Scientist: The target is an N-acetyltransferase from Hymenobacter, possibly just one domain of it, and the binder is a 69-residue minibinder.

Target sequence: MASFVEHQHPQHFRISTDPGQLDVAAIHRYLSQDSYWALNIPRETVERALAHSLNFGLYAPDGRLAGFARIVSDYATFAWLCDVFVLPEFRGQGLSKWLMECVFAHPDLQGLRRKMLATLDAHGLYTQFGFVPLPTPERFLEVRLPNPYGAPTAN

Starting binder: QNFRGVVDNEDLAILLIRELRKIKGLSPAERRRAFEELLKGMTPEQAAYATQIFRPFERDPGIYDFQHQ

A model of the two together, with the target as the first chain:
């Protein structure tokens, strides 16, 4: 079993991939109540997603969850970067950049052909890590389950 | 703005957040009035969902910045 990855920040924030440290309730609360992409997500759906992902918890000096990132990957060919956030009270101090630095430094995420994410903002944070808009977006297709967490889908 | 043809709530949220970003600099009262105008282009089901999206923005207009799904 490989060791979990741990990082220490000079101001005593921590990043850890140890699933035993995850604050699942806080992650679920943020995604289900405050995210625009996962509003109303059930607790059991979050738990299932976490069980099949590489998860980075960002923790404040007092031990509270301050931020999060979830990586879906085969550790060989590609990664999808999901559910990346820093809680509002911790924003504005470089923590999103540090979280991304730790994600990109992870030994199991080296040498991948492709890392992808979807965001409303094409801003300077992600371009610092080499993300660009898709050069040929028409090559990417999806099948979508409509309204998976909300009211029943209209027929 | 007419949202009635939008079937998926995630698409509704994305379109709504784009509109909310345009009013981020207004006063809280002006932001609420602008949101109420947006509701006029929605079905009752869409309006209920949109209100769930608006509530965190009303408390913190920067809530949806620097995040991704």
């Amino acid at each position: 079993m490989a060791s979990f990855v741990e990082h220490q920040h000079p101001q005593h924030f921590r990043i850890s991939t140890d699933p035993g440290q995850l604050d699942v309730a806080a992650i679920h609360r943020y995604l289900s109540q405050d995210s625009y992409w996962a509003l109303n997500i059930p607790r059991e759906t979050v738990e299932r997603a976490l069980a099949h992902s590489l998860n980075f918890g960002l923790y404040a000096p007092d031990g509270r969850l301050a931020g999060f990132a979830r990586i879906v990957s085969d550790y060989a060919t590609f990664a999808w970067l999901c559910d990346v956030f820093v809680l509002p009270e911790f924003r504005g101090q470089g923590l999103s950049k540090w979280l991304m630095e730790c994600v990109f430094a992870h030994p199991d995420l080296q040498g991948l052909r492709r890392k992808m994410l979807a965001t409303l903002d094409a801003h300077g944070l992600y371009t610092q890590f080499g993300f660009v808009p898709l050069p040929t977006p028409e090559r990417f297709l999806e099948v979508r389950l409509p309204n998976p967490y909300g009211a029943p889908t209209a027929n | 703005q007419n949202f009635r043809g939008v079937v998926d709530n995630e698409d509704l949220a994305i379109l709504l957040i784009r509109e909310l970003r345009k009013i981020k600099g207004l006063s809280p009262a002006e932001r609420r009035r602008a949101f109420e105008e947006l509701l006029k282009g929605m079905t009752p089901e869409q309006a209920a969902y949109a209100t769930q999206i608006f509530r965190p923005f009303e408390r913190d207009p920067g809530i949806y910045d620097f995040q991704h799904q």

What is the site like?

Colleague: It mixes greasy and charged surfaces. The binder's first and third helices meet the target's Y36, L39 and L120, with target residues D34, D121 and R144 offering charges. The binder's C-terminal tail runs past the target's W37 and R91. Every effect rests on a predicted interface, so structures and outcomes alike are computed, not measured.

Scientist: Take the starting binder as the parent sequence. What does Y64→F do?

Colleague: Predicted binding is about unchanged, so the parent sequence stays. Either ring at this tail position rests against the target's Y36, suggesting that the hydroxyl is dispensable here.

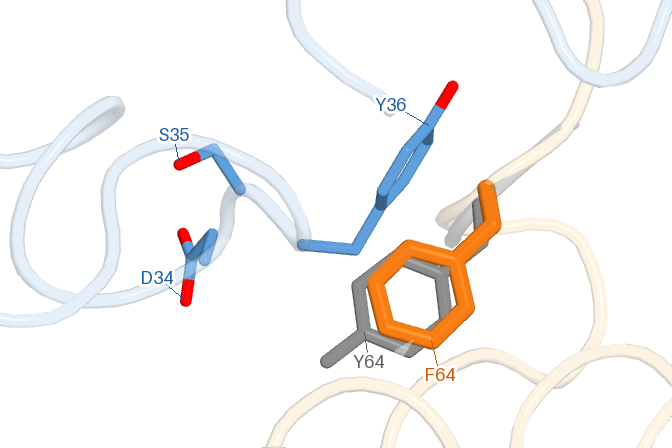
Y64→F beside target D34, S35 and Y36, with the old side chain gray, the new one orange and the target blue. These views use one predicted model apiece and draw its polar contacts as dashes; the text follows the consensus of the predictions, so the two can differ.

Scientist: What about R21→H with D60→N?

Colleague: This variant is expected to bind about equally, and it is not kept. In helix 1, H21 gives up arginine's salt bridge to target D121, while loop position 60 only grazes target P88 either way. That bridge may not be essential.

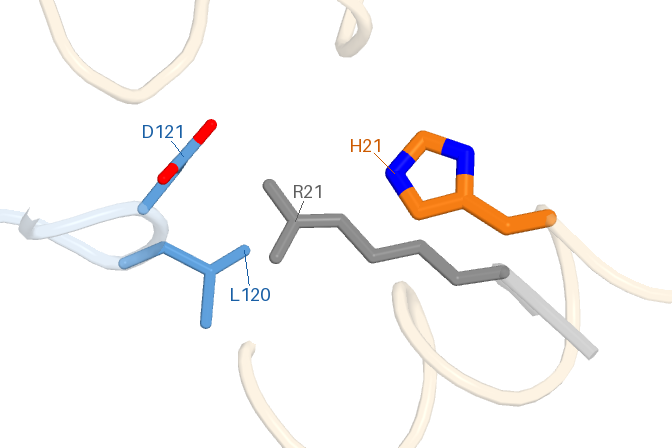
R21→H near target L120 and D121.

Scientist: And Q67→R, in the tail?

Colleague: It is predicted to boost binding, and this variant becomes the parent sequence. Glutamine hydrogen-bonded to target Y30 and T119 and lay against W37. Arginine instead forms a salt bridge with target D121. Nearby, binder F66 gains contact with target Y36 and binder H68 loses some backbone hydrogen bonds, so the benefit could come from both the charge pairing and a rearranged tail.

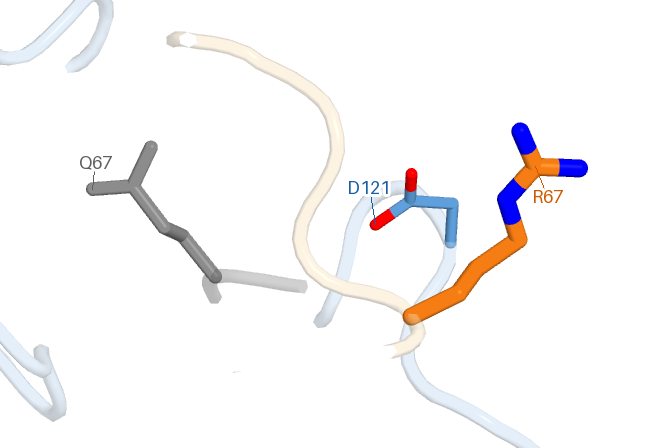
Q67→R by target D121, with the old binder laid onto the new pose.

Scientist: How does I17→R with D65→R fare?

Colleague: It is expected to be a far weaker binder, and no reliable pose emerges. In the parent sequence, I17 in helix 1 covers target Y36 and L120, while D65 in the tail sits near the like-charged target D121. Removing that repulsion sounds helpful, but a charge on the greasy patch may cost more. The two effects can't be separated.

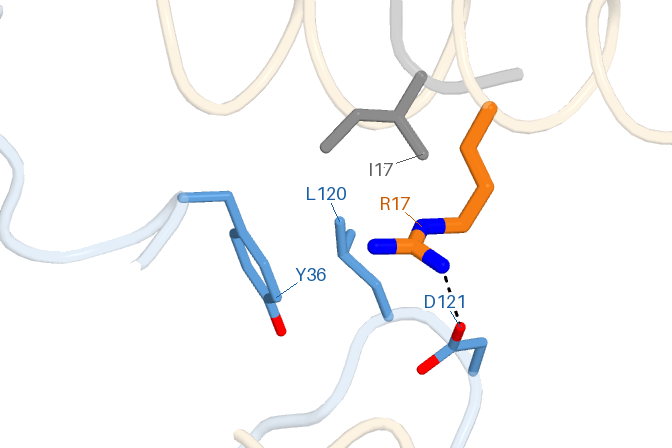
I17→R with target Y36, L120 and D121.

Scientist: Suppose we combine R21→Q and F66→N?

Colleague: The pair is predicted to diminish binding. Q21 loses the salt bridge and only brushes target D121. In the tail, F66 lay against target Y36, W37 and D121, whereas N66 contacts just A122. Since the earlier variant tolerated losing that bridge, the missing ring is the likelier cause.

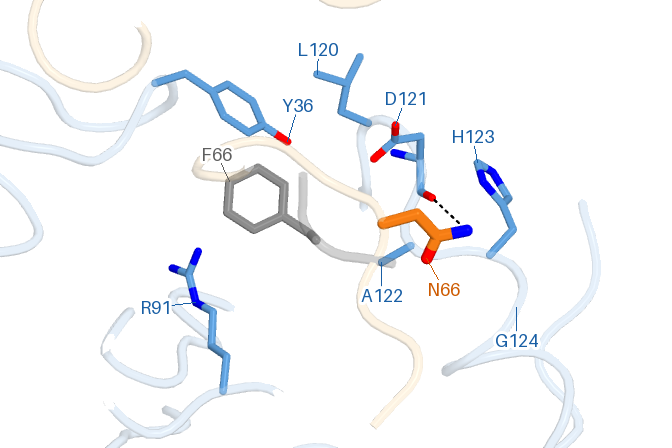
F66→N among target Y36, L120, D121 and A122.

Scientist: What happens with I14→R and Q52→V?

Colleague: They are predicted to diminish binding sharply, leaving the pose uncertain. I14, in helix 1, normally touches target Y36. Q52, in helix 3, leans on target L39 and hydrogen-bonds to N40. Valine cannot make that side-chain bond, and arginine puts a charge where a hydrocarbon sat, so either could be responsible.

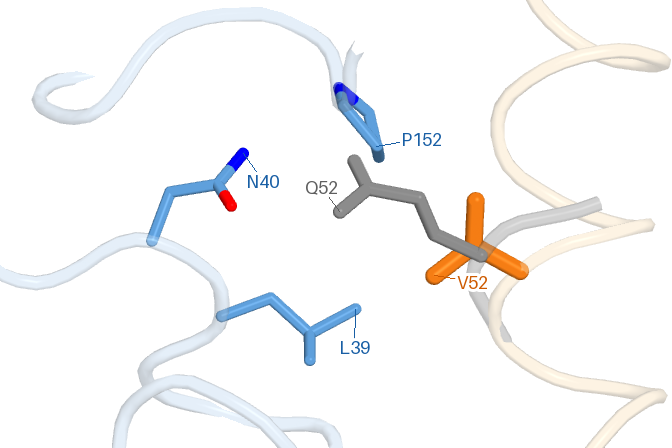
Q52→V near target L39, N40 and P152.

Scientist: And I53→S together with F66→Y?

Colleague: A much weaker binder is expected, with no dependable placement. I53, in helix 3, spans target Y36 and L39, and serine is probably too small and polar to replace it. Tyrosine also adds a hydroxyl to the ring that lay against target Y36 and W37. Neither substitution is isolated.

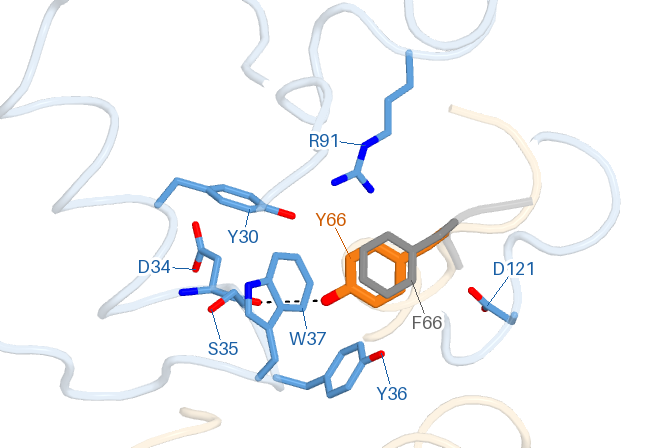
F66→Y with target Y36, W37, R91 and D121.

Scientist: What comes of N9→T with Q69→E?

Colleague: This variant is expected to be a weaker binder. At the start of helix 1, T9 trades asparagine's hydrogen bonds to target N147 for bonds to P146. At the tail's tip, Q69 lay against target F85, V86 and R91 and hydrogen-bonded to the V86 backbone. E69 instead gains a salt bridge to target R91 and a hydrogen bond to S96. These new partners apparently don't compensate for the old ones.

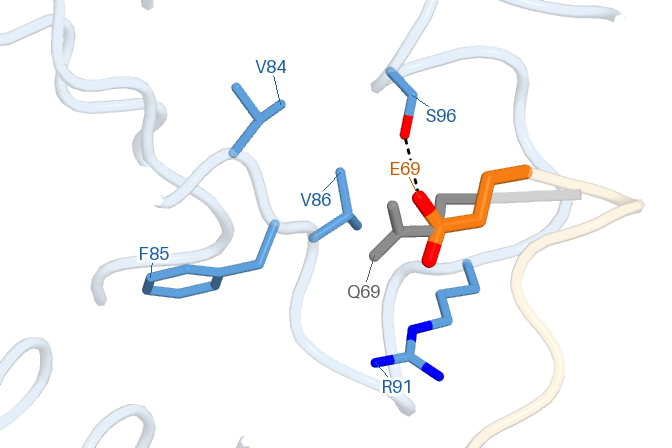
Q69→E among target F85, V86, R91 and S96.

Scientist: How about I63→V and Q69→V?

Colleague: Together they are predicted to diminish binding. In the tail, V63 keeps its backbone hydrogen bond to target R91 but no longer reaches P88. V69 exchanges glutamine's contacts for a backbone pairing with target V84, and binder F66 loses contact with target W37 and D121. The tail seems less well seated.

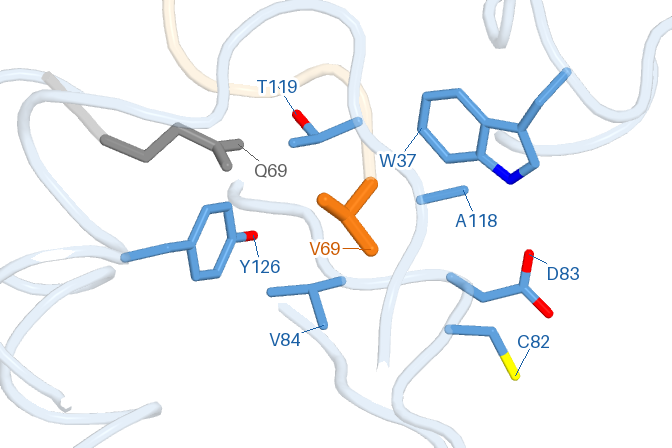
Q69→V near target W37, D83 and V84, with the old binder laid onto the new pose.

Scientist: What if E10→K accompanies F66→Y?

Colleague: They are predicted to diminish binding greatly, and the binder has no trustworthy pose. E10, in helix 1, lay against target W37, as did F66, and lysine reverses its charge. Both variants carrying Y66 fare badly, which casts suspicion on the hydroxyl, though each has another substitution.

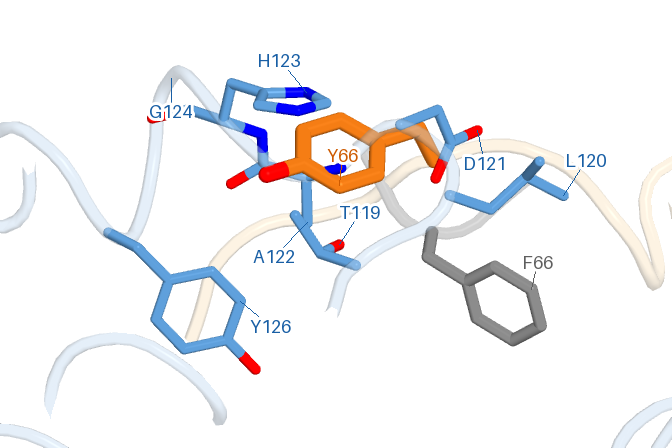
F66→Y near target L120, D121 and A122, with the variant laid onto the earlier design's pose.

Scientist: And F66→R alone?

Colleague: That is expected to be a far weaker binder. Arginine holds no lasting contact where phenylalanine touched target Y36, W37 and D121, and binder residues R67 and Q69 lose contacts too. This isolates position 66 and suggests that its nonpolar ring anchors the tail.

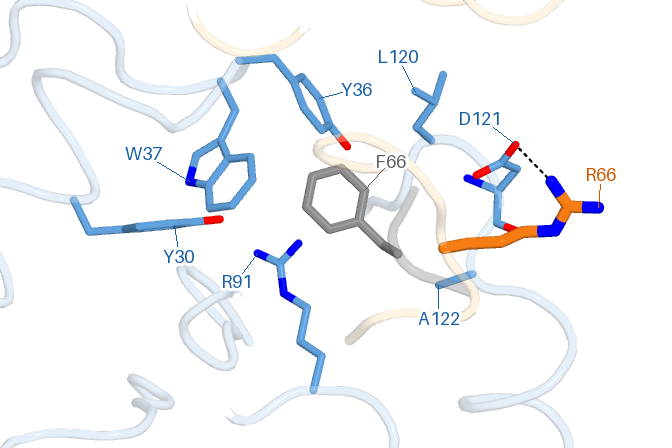
F66→R with target Y36, W37, L120 and D121.

Scientist: What does R67→K do?

Colleague: It leaves predicted binding essentially level, and R67 stays. Lysine still lies against target D121 but lacks the salt bridge. A long, positive side chain there may be enough, without that exact pairing.

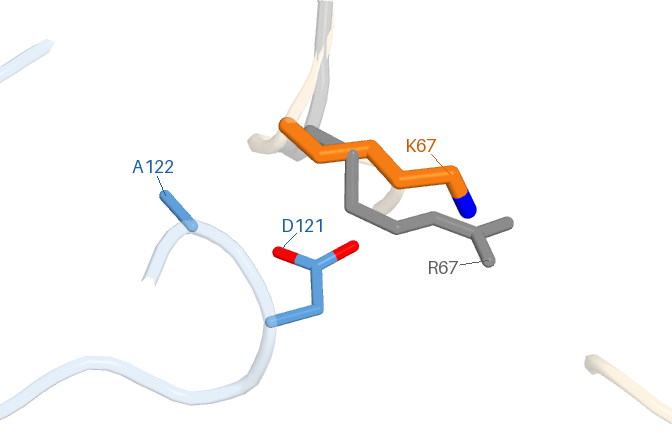
R67→K beside target D121 and A122.

Scientist: In helix 1, what about A13→L with I14→K?

Colleague: The pair is predicted to diminish binding severely, with no credible pose. A13 only skimmed target Y36, while I14 sat against it. Leucine may crowd that ring, or lysine's charge may suit it poorly. The latter would fit the earlier variant carrying R14.

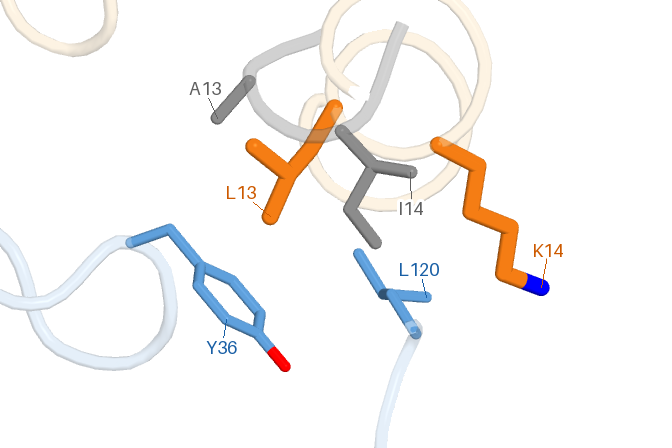
A13→L and I14→K by target Y36 and L120.

Scientist: And P56→R with I63→V?

Colleague: Binding is predicted to stay much the same, so neither is kept. In helix 3, proline only grazed target Q33 and D34, while arginine forms a salt bridge with D34. V63 again loses contact with target P88. A gain and a loss may cancel, or both may be minor.

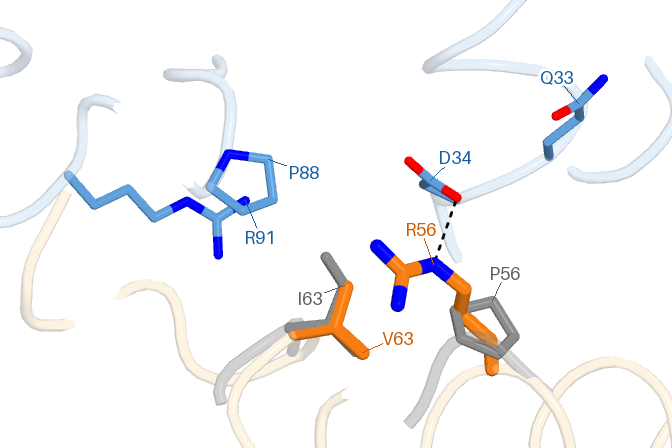
P56→R and I63→V with target Q33, D34, P88 and R91.

Scientist: How do A48→M and Y64→K turn out?

Colleague: The variant is expected to be a much weaker binder. Position 48, in helix 3, has no persistent target contact as either residue. K64 gives up tyrosine's contact with target Y36 and only brushes R91. The pose shifts, and binder I63 loses its hold on target P88 and R91. The lost ring is the more plausible cause.

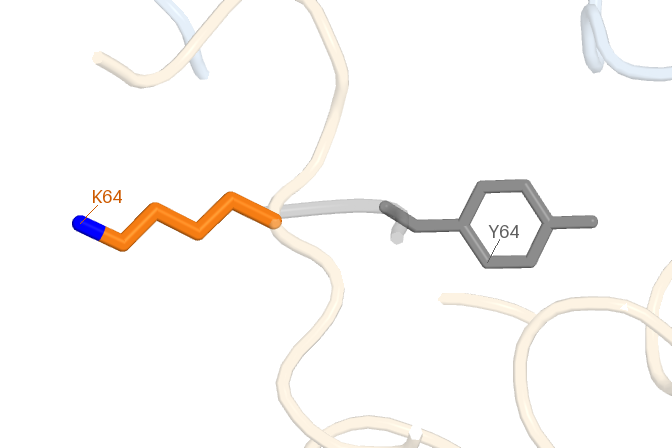
Y64→K, with the old binder laid onto the new pose and no target residue close enough to draw.

Scientist: What about Y64→N on its own?

Colleague: It is predicted to diminish binding. Asparagine makes only glancing contact with target D34, Y36 and D121, and binder residues E10, I63 and R67 lose contacts as well. Given that phenylalanine was tolerated, position 64 appears to need an aromatic ring against target Y36.

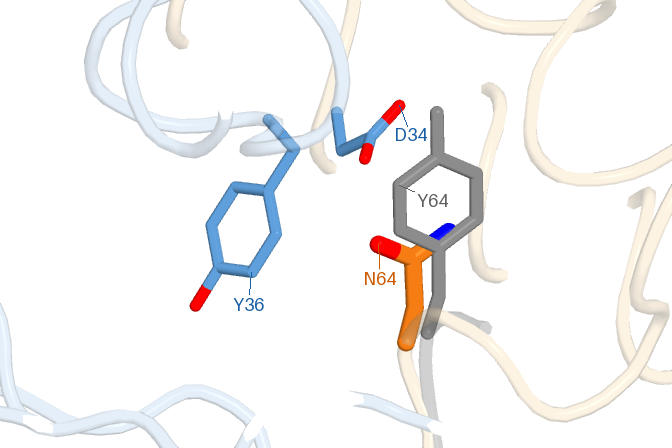
Y64→N near target D34 and Y36.

Scientist: And A13→L paired with Q52→W?

Colleague: A far weaker binder is expected, and its placement is unresolved. Both add bulk, one beside target Y36 and the other where glutamine met target L39 and N40. Crowding is possible, as is loss of the hydrogen bond to N40, but neither substitution can be blamed individually.

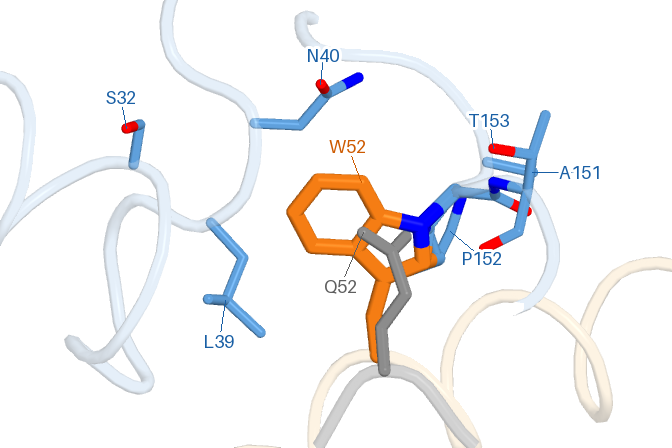
Q52→W near target L39, N40 and P152.

Scientist: What follows from G25→D with P56→I?

Colleague: They are predicted to boost binding, and both enter the parent sequence. Loop position 25 makes no sustained target contact before or after. I56 sits against target D34, which proline only grazed, and binder residues E10, A13 and I14 gain contacts on the target's Y36 and L120 patch. Replacing proline may steady helix 3, though R56 brought no net gain in its pairing, and D25 could contribute indirectly.

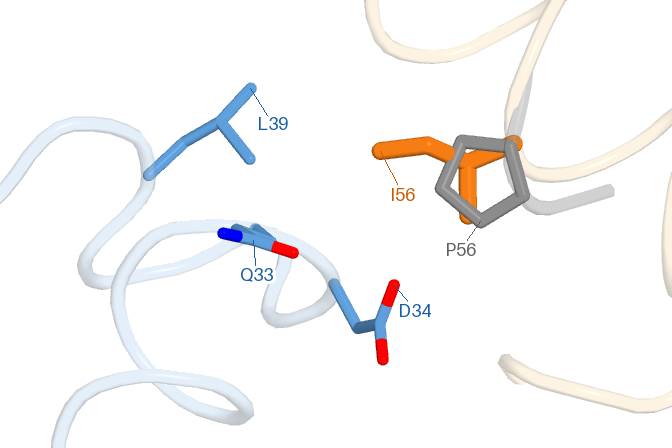
P56→I with target Q33, D34 and L39.

Scientist: And R21→K with Y49→F?

Colleague: This variant is expected to be a stronger binder, and both substitutions are kept. K21 retains the salt bridge to target D121 with less packing. In helix 3, F49 stays against target L39 but loses tyrosine's contact with P152. Binder R67 also loses its salt bridge. The contacts don't explain the gain.

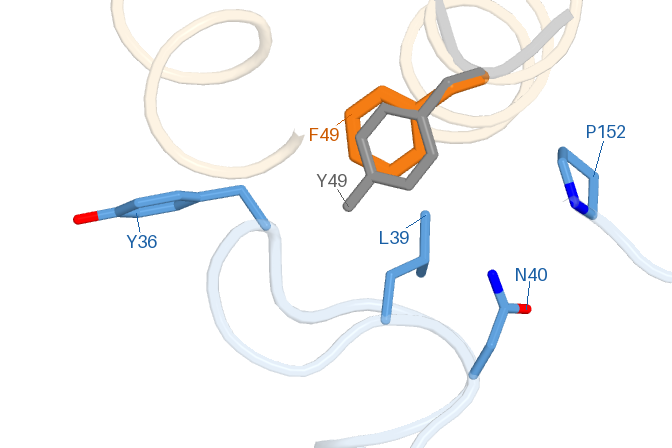
Y49→F near target Y36, L39, N40 and P152.

Scientist: Where does that leave the design?

Colleague: That variant is the best overall, carrying R21→K, G25→D, Y49→F, P56→I and Q67→R. It is expected to be a far stronger binder than the starting design, and its interface is confidently predicted.

Final binder: QNFRGVVDNEDLAILLIRELKKIKDLSPAERRRAFEELLKGMTPEQAAFATQIFRIFERDPGIYDFRHQ

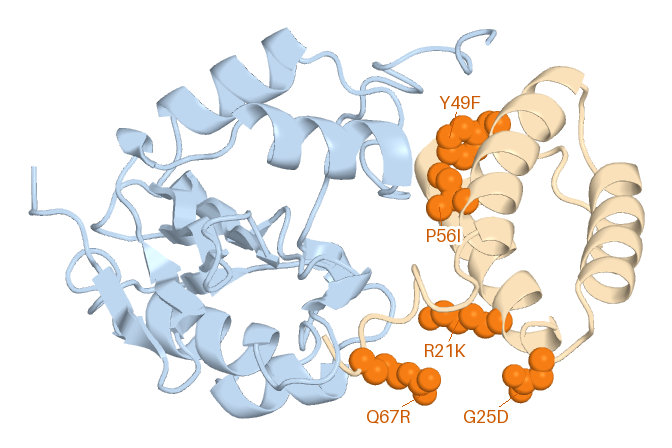
The final complex, with the target pale blue, the binder pale orange and side chains that differ from the start shown as orange spheres.

Scientist: So what does this target want from a binder?

Colleague: The predictions favor nonpolar cover for the target's Y36, W37, L39 and L120. In the binder, the clearest evidence is for phenylalanine at 66 and an aromatic ring at 64. Paired substitutions also support keeping isoleucine at 14, 17 and 53 and small alanine at 13, with F49 and I56 in helix 3.

Around that core, they favor arginine or lysine at binder positions 21 and 67, facing target D121, and glutamine at 52 and 69 for hydrogen bonds to target N40 and V86. Binder D8 and D11 pair with target R144, and binder R59 with target D34, though those positions are untested.

The predictions argue against charged or small polar residues on the greasy patch and, less certainly, against extra bulk at binder positions 13 and 52 or a hydroxyl at 66. A new salt bridge is no guarantee of better predicted binding, especially when it costs existing packing.